# Side-chain replacements in an antibody Fv against kinesin light chain

The target was kinesin light chain from Amphimedon queenslandica, possibly a single domain of it: MYERLLGVDHCSSISAYYCCGAERNVVALRLLYRVRYLIMLTHGEDHPEMSNVDFYIGLLLSNAGHYEESQAYLESALRLQNKFHGSQSITVATIHHLLANSLTHIGAFAEAKQNKRKAYNIYRTKFGPDHARTVQSYKKREVYH

The starting Fv, numbered sequentially along each chain, was: VH: QVQLQESGPGLVKPSETLSLTCTVSGFSISDFLWHWVRQAPGKGLEWLGVILQKEFTQYNTPFTSRLTISVDTSKNQFSLKLSSVTAADTAVYYCARAEALSMDHWGQGTLVTVSS VL: EIVLTQSPDFQSVTPKEKVTITCRASQSVYIFLHWYQQKPDQSPKLLIKHADTLESGIPSRFSGSGSGTDFTLTINSLEAEDAATYYCQQVFDLPYTFGQGTKLEIK

Backbone model:
Amino acid sequence: MYERLLGVDHCSSISAYYCCGAERNVVALRLLYRVRYLIMLTHGEDHPEMSNVDFYIGLLLSNAGHYEESQAYLESALRLQNKFHGSQSITVATIHHLLANSLTHIGAFAEAKQNKRKAYNIYRTKFGPDHARTVQSYKKREVYH
Amino acid sequence: QVQLQESGPGLVKPSETLSLTCTVSGFSISDFLWHWVRQAPGKGLEWLGVILQKEFTQYNTPFTSRLTISVDTSKNQFSLKLSSVTAADTAVYYCARAEALSMDHWGQGTLVTVSS
Amino acid sequence: EIVLTQSPDFQSVTPKEKVTITCRASQSVYIFLHWYQQKPDQSPKLLIKHADTLESGIPSRFSGSGSGTDFTLTINSLEAEDAATYYCQQVFDLPYTFGQGTKLEIK
């Protein structure tokens, strides 16, 4: 019984979330860190593709609950998106939404609210006020004081 | 100017190893990601795997036991070996460069036929 | 792994018309989706990266949109040279996958 629960390839319905999902995120993060390092060596940090690499790293870190590290990469991605791709894209809106999530978990509620508002404004412009993504972006969270 | 050229045998017998080389000119192979993609006749594109430098490789799930991607920096080449081939492995094989996550340069492709 | 389903599989269109091709992901890939063009007997060519960013050298009649699970490639005012098969690709989760392709023919 005990050894079955600790078996090498054991993935019950409960533990499947930990076995399979976590391993994929680690492999993806390892690839992205190496891609980031390569871009840094060949082009430096101010490169258009770095914006998307940092966005992806920030997203995966947020999904894994590493909110402070996620914030750092998402801020880098936002700066680079604004520099190379413009400030009103769906990508920028998504970065703001993810930043708001990470900032909320860190306890930076005022800054989180600012990022939610920026994401909402972009989604509303791109999709209109009734689109699911737009509605989701302005859905009020509990008031933090 | 970046150019990619696939080379290798066009015919491989079943159960043998398919071996291809991509020769890169214009850039150092150490500076980019390198992919293999294949396309069976009349079918769509299938991602096989990626190599970054000599140490990092990732392969598509059905190929993890049969596929090896490697780099020869002295020749500015990277290679594909696919063992235990069957007729299902008949395809045009493409090598591709990626600066990050998108494949922005492709070779011309080489048809490999698996037949007795 | 993430399955990409394109629509339509095939479309015959008249030059100068607007063409819309869709790609639906089996789970969210956020913006990590690319579009490729493959003309007959040629290698694929990158058109759109990260859902909506036009690759350098690609005509402005091509555009991409979408995020999450639903993506669209649009060709405004189709040219005869646009007769090709179009593929979406996700690069959000390993293994990377392609859609089954959409073949455009020009009347």

All structures and outcomes described here were predicted by a model, and none was measured in an experiment.

## Trial 1

Isoleucine went in place of VL Tyr30, which lay against target Leu59, and lysine in place of VL Ile31, which touched target Phe55 and Thr91. The pair was predicted to weaken binding greatly, so the starting design remained the baseline. No reliable pose emerged, and the effects of the two replacements could not be separated.

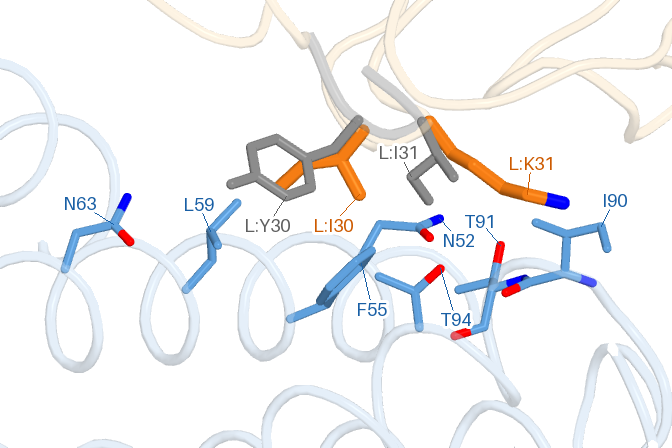
VL Ile30 and Lys31 overlaid on the earlier pose near target Phe55, Leu59 and Thr91, with old side chains gray, new ones orange and target residues blue. In every panel, a dashed line is a polar contact in that particular model; the discussion ignores those that don't recur across predictions.

## Trial 2

Serine was put in place of VL His50, which rested against target Asn52 and hydrogen-bonded to it. Predicted binding hardly changed, and the baseline stood. Serine kept a hydrogen bond to Asn52, suggesting that a small polar group sufficed.

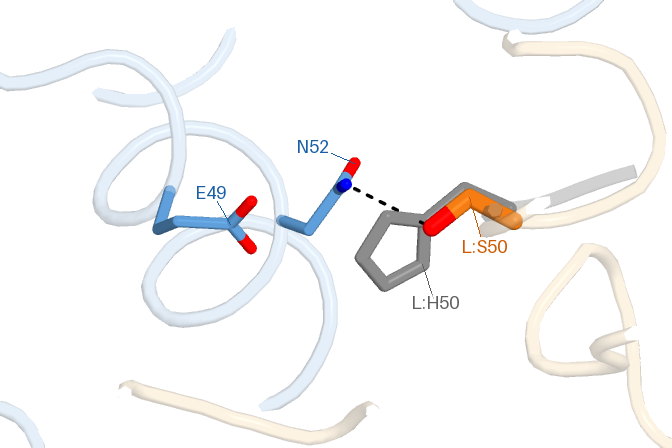
Serine in place of VL His50, beside target Glu49 and Asn52.

## Trial 3

In CDR-H1, serine took the place of VH Asp31, a neighbor of target Thr42. The model rated binding about the same, and aspartate stayed. Serine only grazed target Leu38 and Thr42, so the original contact probably contributed little.

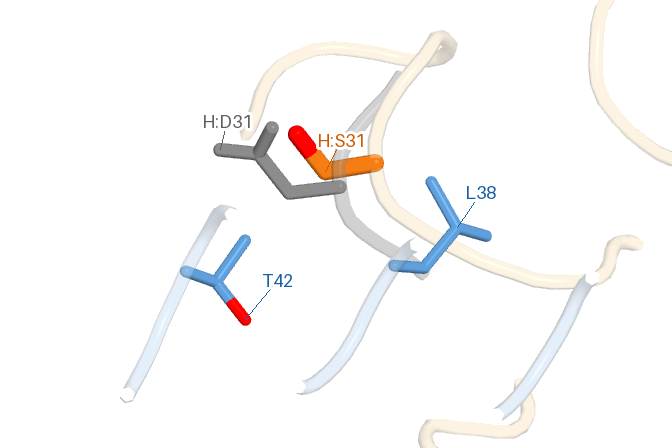
Serine in place of VH Asp31, with target Leu38 and Thr42.

## Trial 4

Isoleucine was tried in place of VL Phe32, whose ring met target Phe55 and Tyr56. With predicted binding essentially level, the baseline was retained. Isoleucine reached the same residues, while VH Leu33 gained contact with target Leu31. Hydrophobic bulk apparently served here without an aromatic ring.

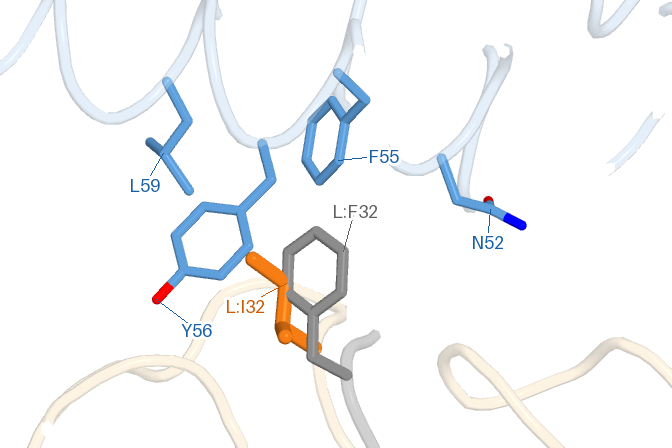
Isoleucine in place of VL Phe32, near target Phe55 and Tyr56.

## Trial 5

This trial combined aspartate in place of VH Glu99, which hydrogen-bonded to target His43 and His47, with leucine in place of VL Tyr30, which touched target Leu59. A large loss of binding was predicted, and neither replacement was kept. The complex could not be modelled with confidence, and this trial alone could not assign the loss to either position.

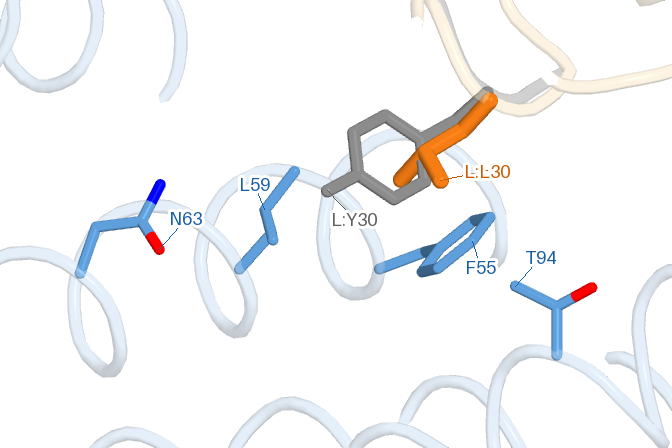
Leucine in place of VL Tyr30, with target Phe55, Leu59, Asn63 and Thr94.

## Trial 6

Tyrosine went in place of VH Gln58, which sat against target Val27 from CDR-H2. The replacement was predicted to strengthen binding and entered the baseline. Tyrosine also contacted Val27, and nearby VH Phe56 gained that contact while losing target Arg30 and Arg34. An aromatic ring plausibly covered the nonpolar valine better than a polar amide did.

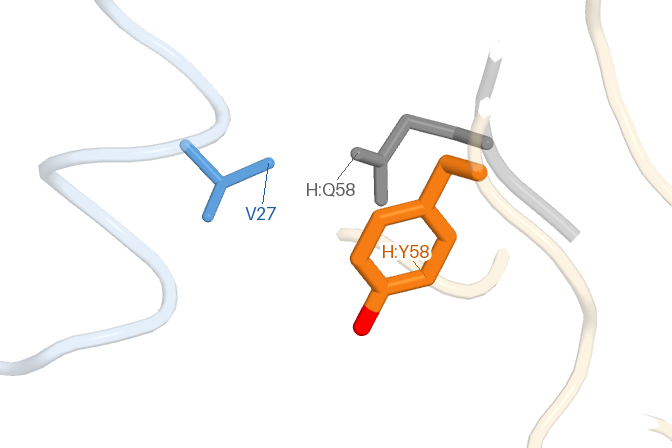
Tyrosine in place of VH Gln58, beside target Val27.

## Trial 7

Serine was substituted in place of VH Leu52, a CDR-H2 residue lying against target Arg34. Predicted binding fell sharply, so leucine remained. There was no dependable pose to inspect, but serine may have been too small and polar to cover the hydrocarbon portion of the arginine.

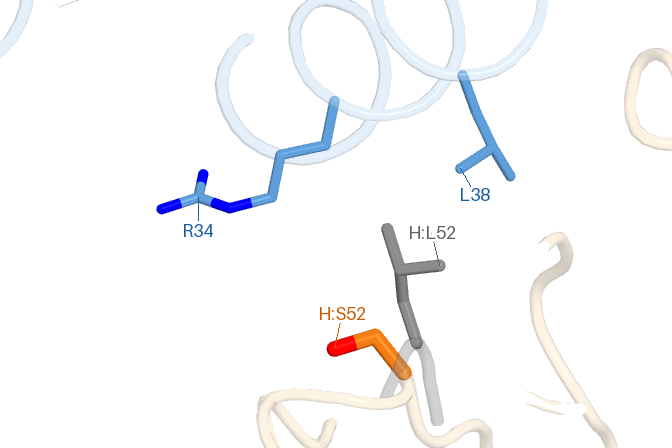
Serine in place of VH Leu52, overlaid on the earlier pose near target Arg34 and Leu38.

## Trial 8

Phenylalanine was put in place of VL His50, the CDR-L2 hydrogen-bond partner of target Asn52. It was predicted to weaken binding and was set aside. The new ring still touched Asn52, but the hydrogen bond disappeared and the pose shifted. Since serine had been tolerated, polarity seemed to matter more here than a ring.

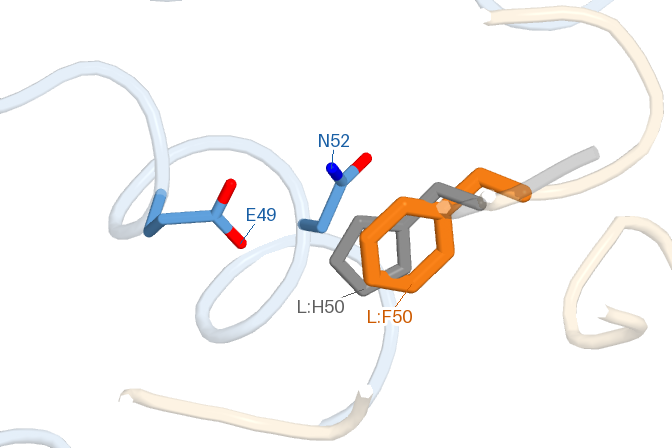
Phenylalanine in place of VL His50, with target Glu49 and Asn52.

## Trial 9

Threonine went in place of VH Leu52, next to target Arg34. The model predicted much weaker binding, and the baseline held. As with serine, the Fv could not be placed reliably, which suggested that short hydroxyl-bearing side chains could not supply leucine's nonpolar surface.

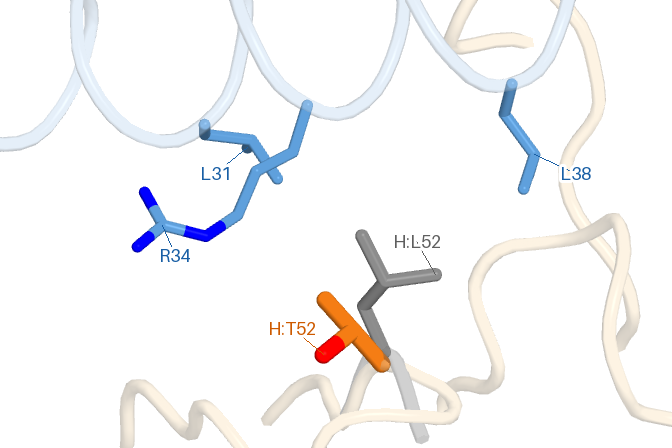
Threonine in place of VH Leu52, overlaid on the earlier pose near target Leu31, Arg34 and Leu38.

## Trial 10

Glutamine was tried in place of VH Glu55, which formed a salt bridge with target Arg34 in the baseline. Little difference in binding was predicted, and glutamate was retained. The neutral glutamine still lay against Arg34, and VH Phe56 regained target Arg30. The charge pair was probably either dispensable or offset by this packing.

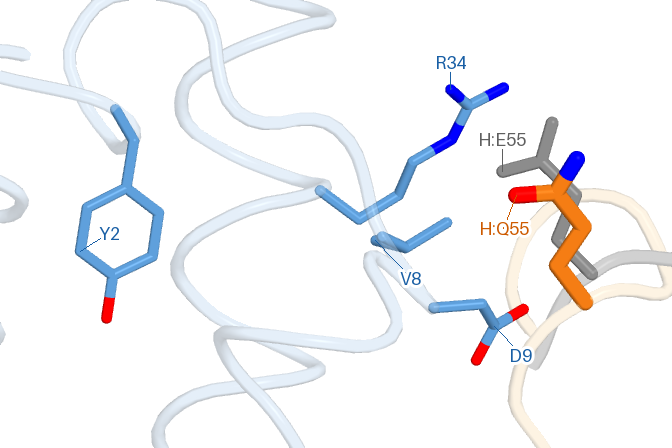
Glutamine in place of VH Glu55, with target Tyr2, Val8, Asp9 and Arg34.

## Trial 11

Leucine in place of VL Tyr30, the CDR-L1 contact with target Leu59, was now tested alone. It was predicted to weaken binding severely and was dropped. No trustworthy pose resulted. This replacement could therefore have accounted for the loss in trial 5, and the position appeared to need tyrosine's reach, ring or hydroxyl beyond simple hydrophobicity.

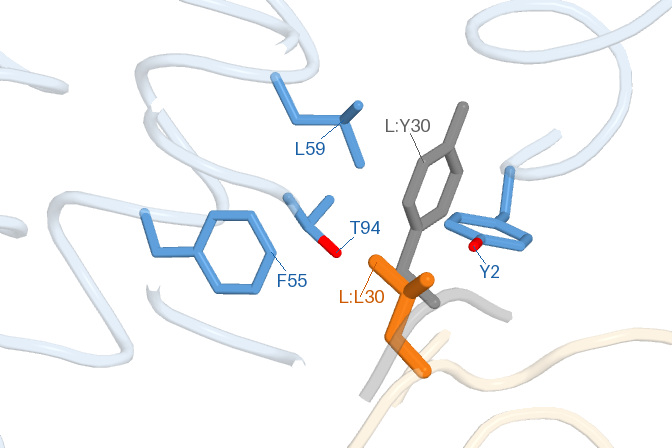
Leucine in place of VL Tyr30, near target Phe55, Leu59 and Thr94.

## Trial 12

Serine in place of VL His50, the partner of target Asn52, was repeated on the baseline carrying VH Tyr58. Again predicted binding stayed about level, and histidine was kept. The hydrogen bond survived, and VH Phe56 picked up target Arg30. This supported the inference that hydrogen bonding counted for more than size at VL position 50.

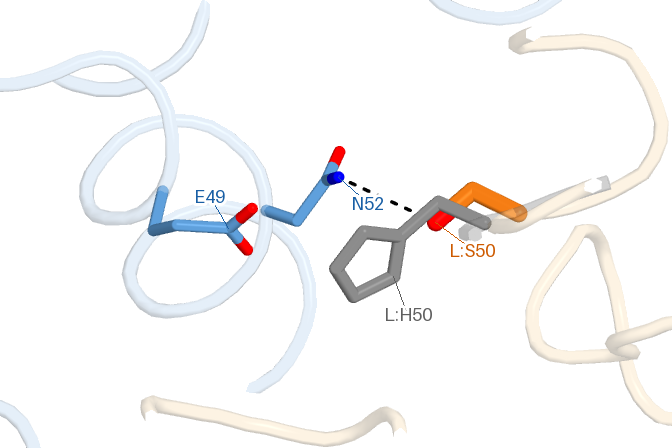
Serine in place of VL His50, alongside target Glu49 and Asn52.

## Trial 13

Asparagine went in place of VL Ile31, which contacted target Phe55 and Thr91. Stronger binding was predicted, and the variant became the baseline. Asparagine stayed against Phe55 and added a hydrogen bond to target Asn52. On either side, VL Tyr30 gained target Phe55 and Thr94, and VL Phe32 gained target Asn52. The amide likely suited this partly polar surface and let CDR-L1 settle closer.

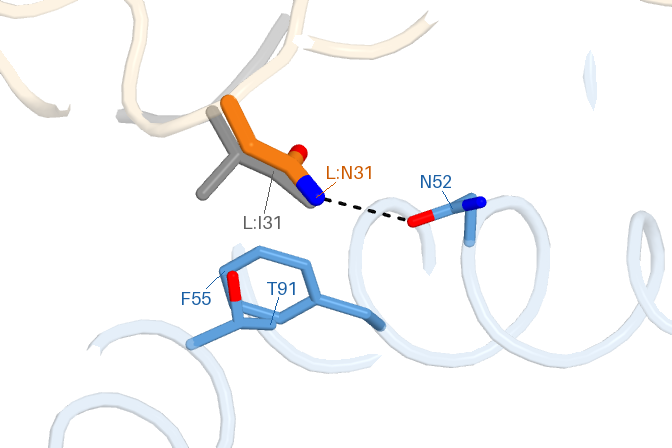
Asparagine in place of VL Ile31, among target Asn52, Phe55 and Thr91.

## Trial 14

Isoleucine was put in place of both VH Leu33, which touched target Leu31 and Val35, and VH Leu52, which touched target Arg34 and Leu38. Together they were predicted to strengthen binding greatly, and both were carried forward.

The positions traded partners: VH Ile33 met target Val35 and Leu38, while VH Ile52 met target Leu31 and Arg34. VH Asp31 and Phe56 regained target Thr42 and Arg30, respectively. VH Glu99 switched its hydrogen bond from target His43 to His47, and VL His50 lost one to target Glu49. Branching nearer the backbone may have fitted this helical surface better, although neither replacement could be credited alone.

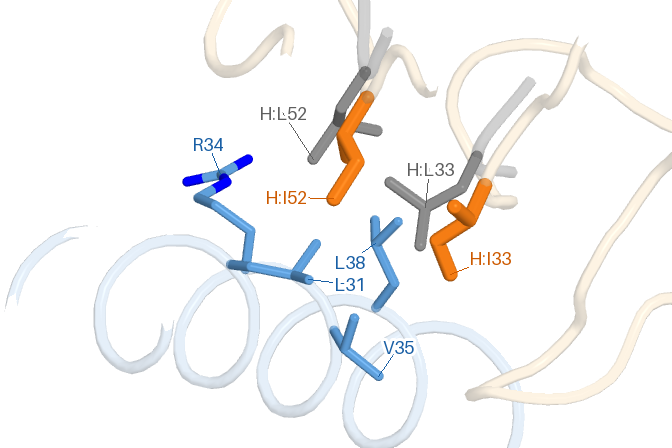
Isoleucine in place of VH Leu33 and Leu52, with target Leu31, Arg34, Val35 and Leu38.

## Trial 15

In CDR-L3, isoleucine went in place of VL Val91, which only brushed target Tyr56. The replacement was roughly neutral for predicted binding and was not adopted. Isoleucine likewise scarcely reached Tyr56. Elsewhere, VH Ala100 gained target Ile39, VH Leu101 exchanged target Leu32 for Val53, and VL His50 recovered its hydrogen bond to target Glu49, apparently without net benefit.

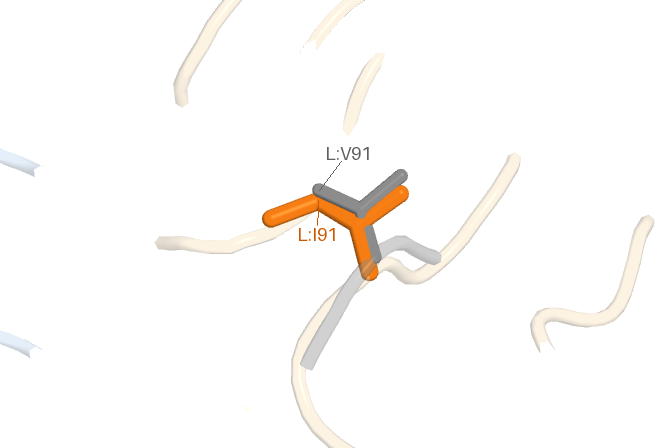
Isoleucine in place of VL Val91, with no target residue near enough to be drawn.

## Trial 16

Arginine was tried in place of VL Phe92, whose ring lay against target Tyr56 and Leu59 and whose backbone hydrogen-bonded to Tyr56. Binding was predicted to weaken greatly, so phenylalanine stayed. Arginine gave up those contacts for a salt bridge with target Glu49, and VL Phe32 lost target Asn52. A charged side chain seemed poorly suited to the hydrophobic patch, and the new bridge did not appear to compensate.

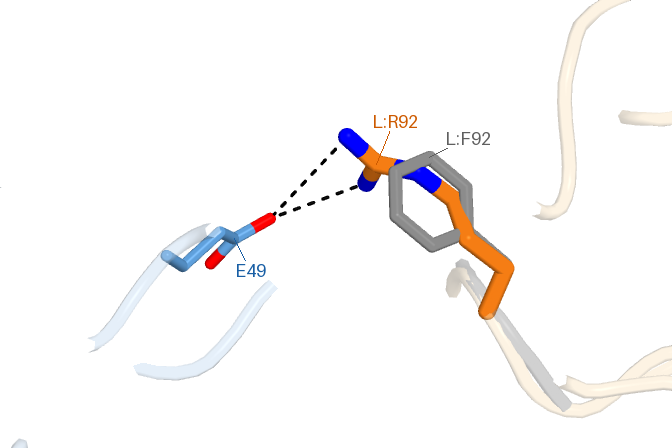
Arginine in place of VL Phe92 near target Glu49, with the old binder overlaid on the new pose.

## Trial 17

Threonine went in place of VH Glu99, a CDR-H3 residue that touched target His43 and hydrogen-bonded to target His47. No appreciable change in binding was predicted, and the baseline remained. Threonine made only glancing contact with target Val35, Ile39 and His43, implying that the hydrogen bond was not essential.

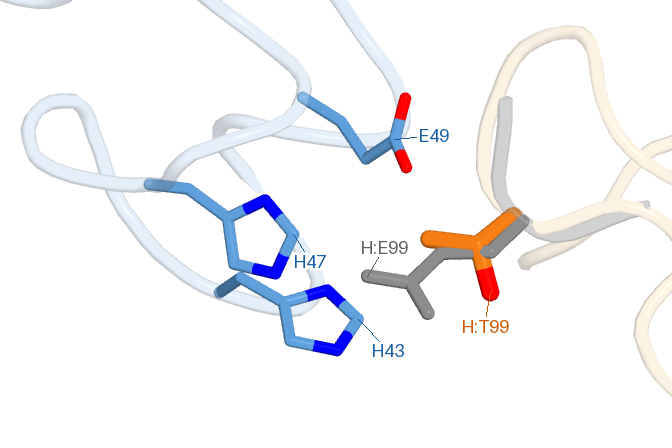
Threonine in place of VH Glu99, near target His43, His47 and Glu49.

## The resulting design and the target's preferences

The best design was that of trial 14, carrying VH Ile33, Ile52 and Tyr58 together with VL Asn31. Its interface was modelled with confidence, and it was predicted to bind much more strongly than the starting Fv.

Its sequence was: VH: QVQLQESGPGLVKPSETLSLTCTVSGFSISDFIWHWVRQAPGKGLEWLGVIIQKEFTYYNTPFTSRLTISVDTSKNQFSLKLSSVTAADTAVYYCARAEALSMDHWGQGTLVTVSS VL: EIVLTQSPDFQSVTPKEKVTITCRASQSVYNFLHWYQQKPDQSPKLLIKHADTLESGIPSRFSGSGSGTDFTLTINSLEAEDAATYYCQQVFDLPYTFGQGTKLEIK

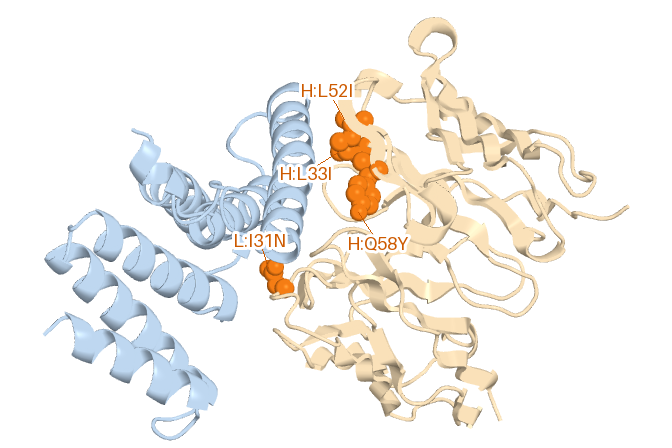
The whole final complex, with the target pale blue, the binder pale orange and side chains differing from the start shown as orange spheres.

On the VH side, the predictions favored nonpolar cover for the target helix from Val27 to Leu38: isoleucines at positions 33 and 52 as a pair, and tyrosine at 58 beside Phe56. On the VL side, they favored Tyr30 and Phe92 against the patch formed by target Phe55, Tyr56 and Leu59. Around target Asn52 they preferred polar side chains, with asparagine at VL 31 and histidine or serine at VL 50.

VH positions 31, 55 and 99 and VL positions 32 and 91 each tolerated the replacement tested alone there. The predictions argued against small polar residues at VH 52, leucine at VL 30, arginine at VL 92 and, less strongly, a ring unable to hydrogen-bond at VL 50.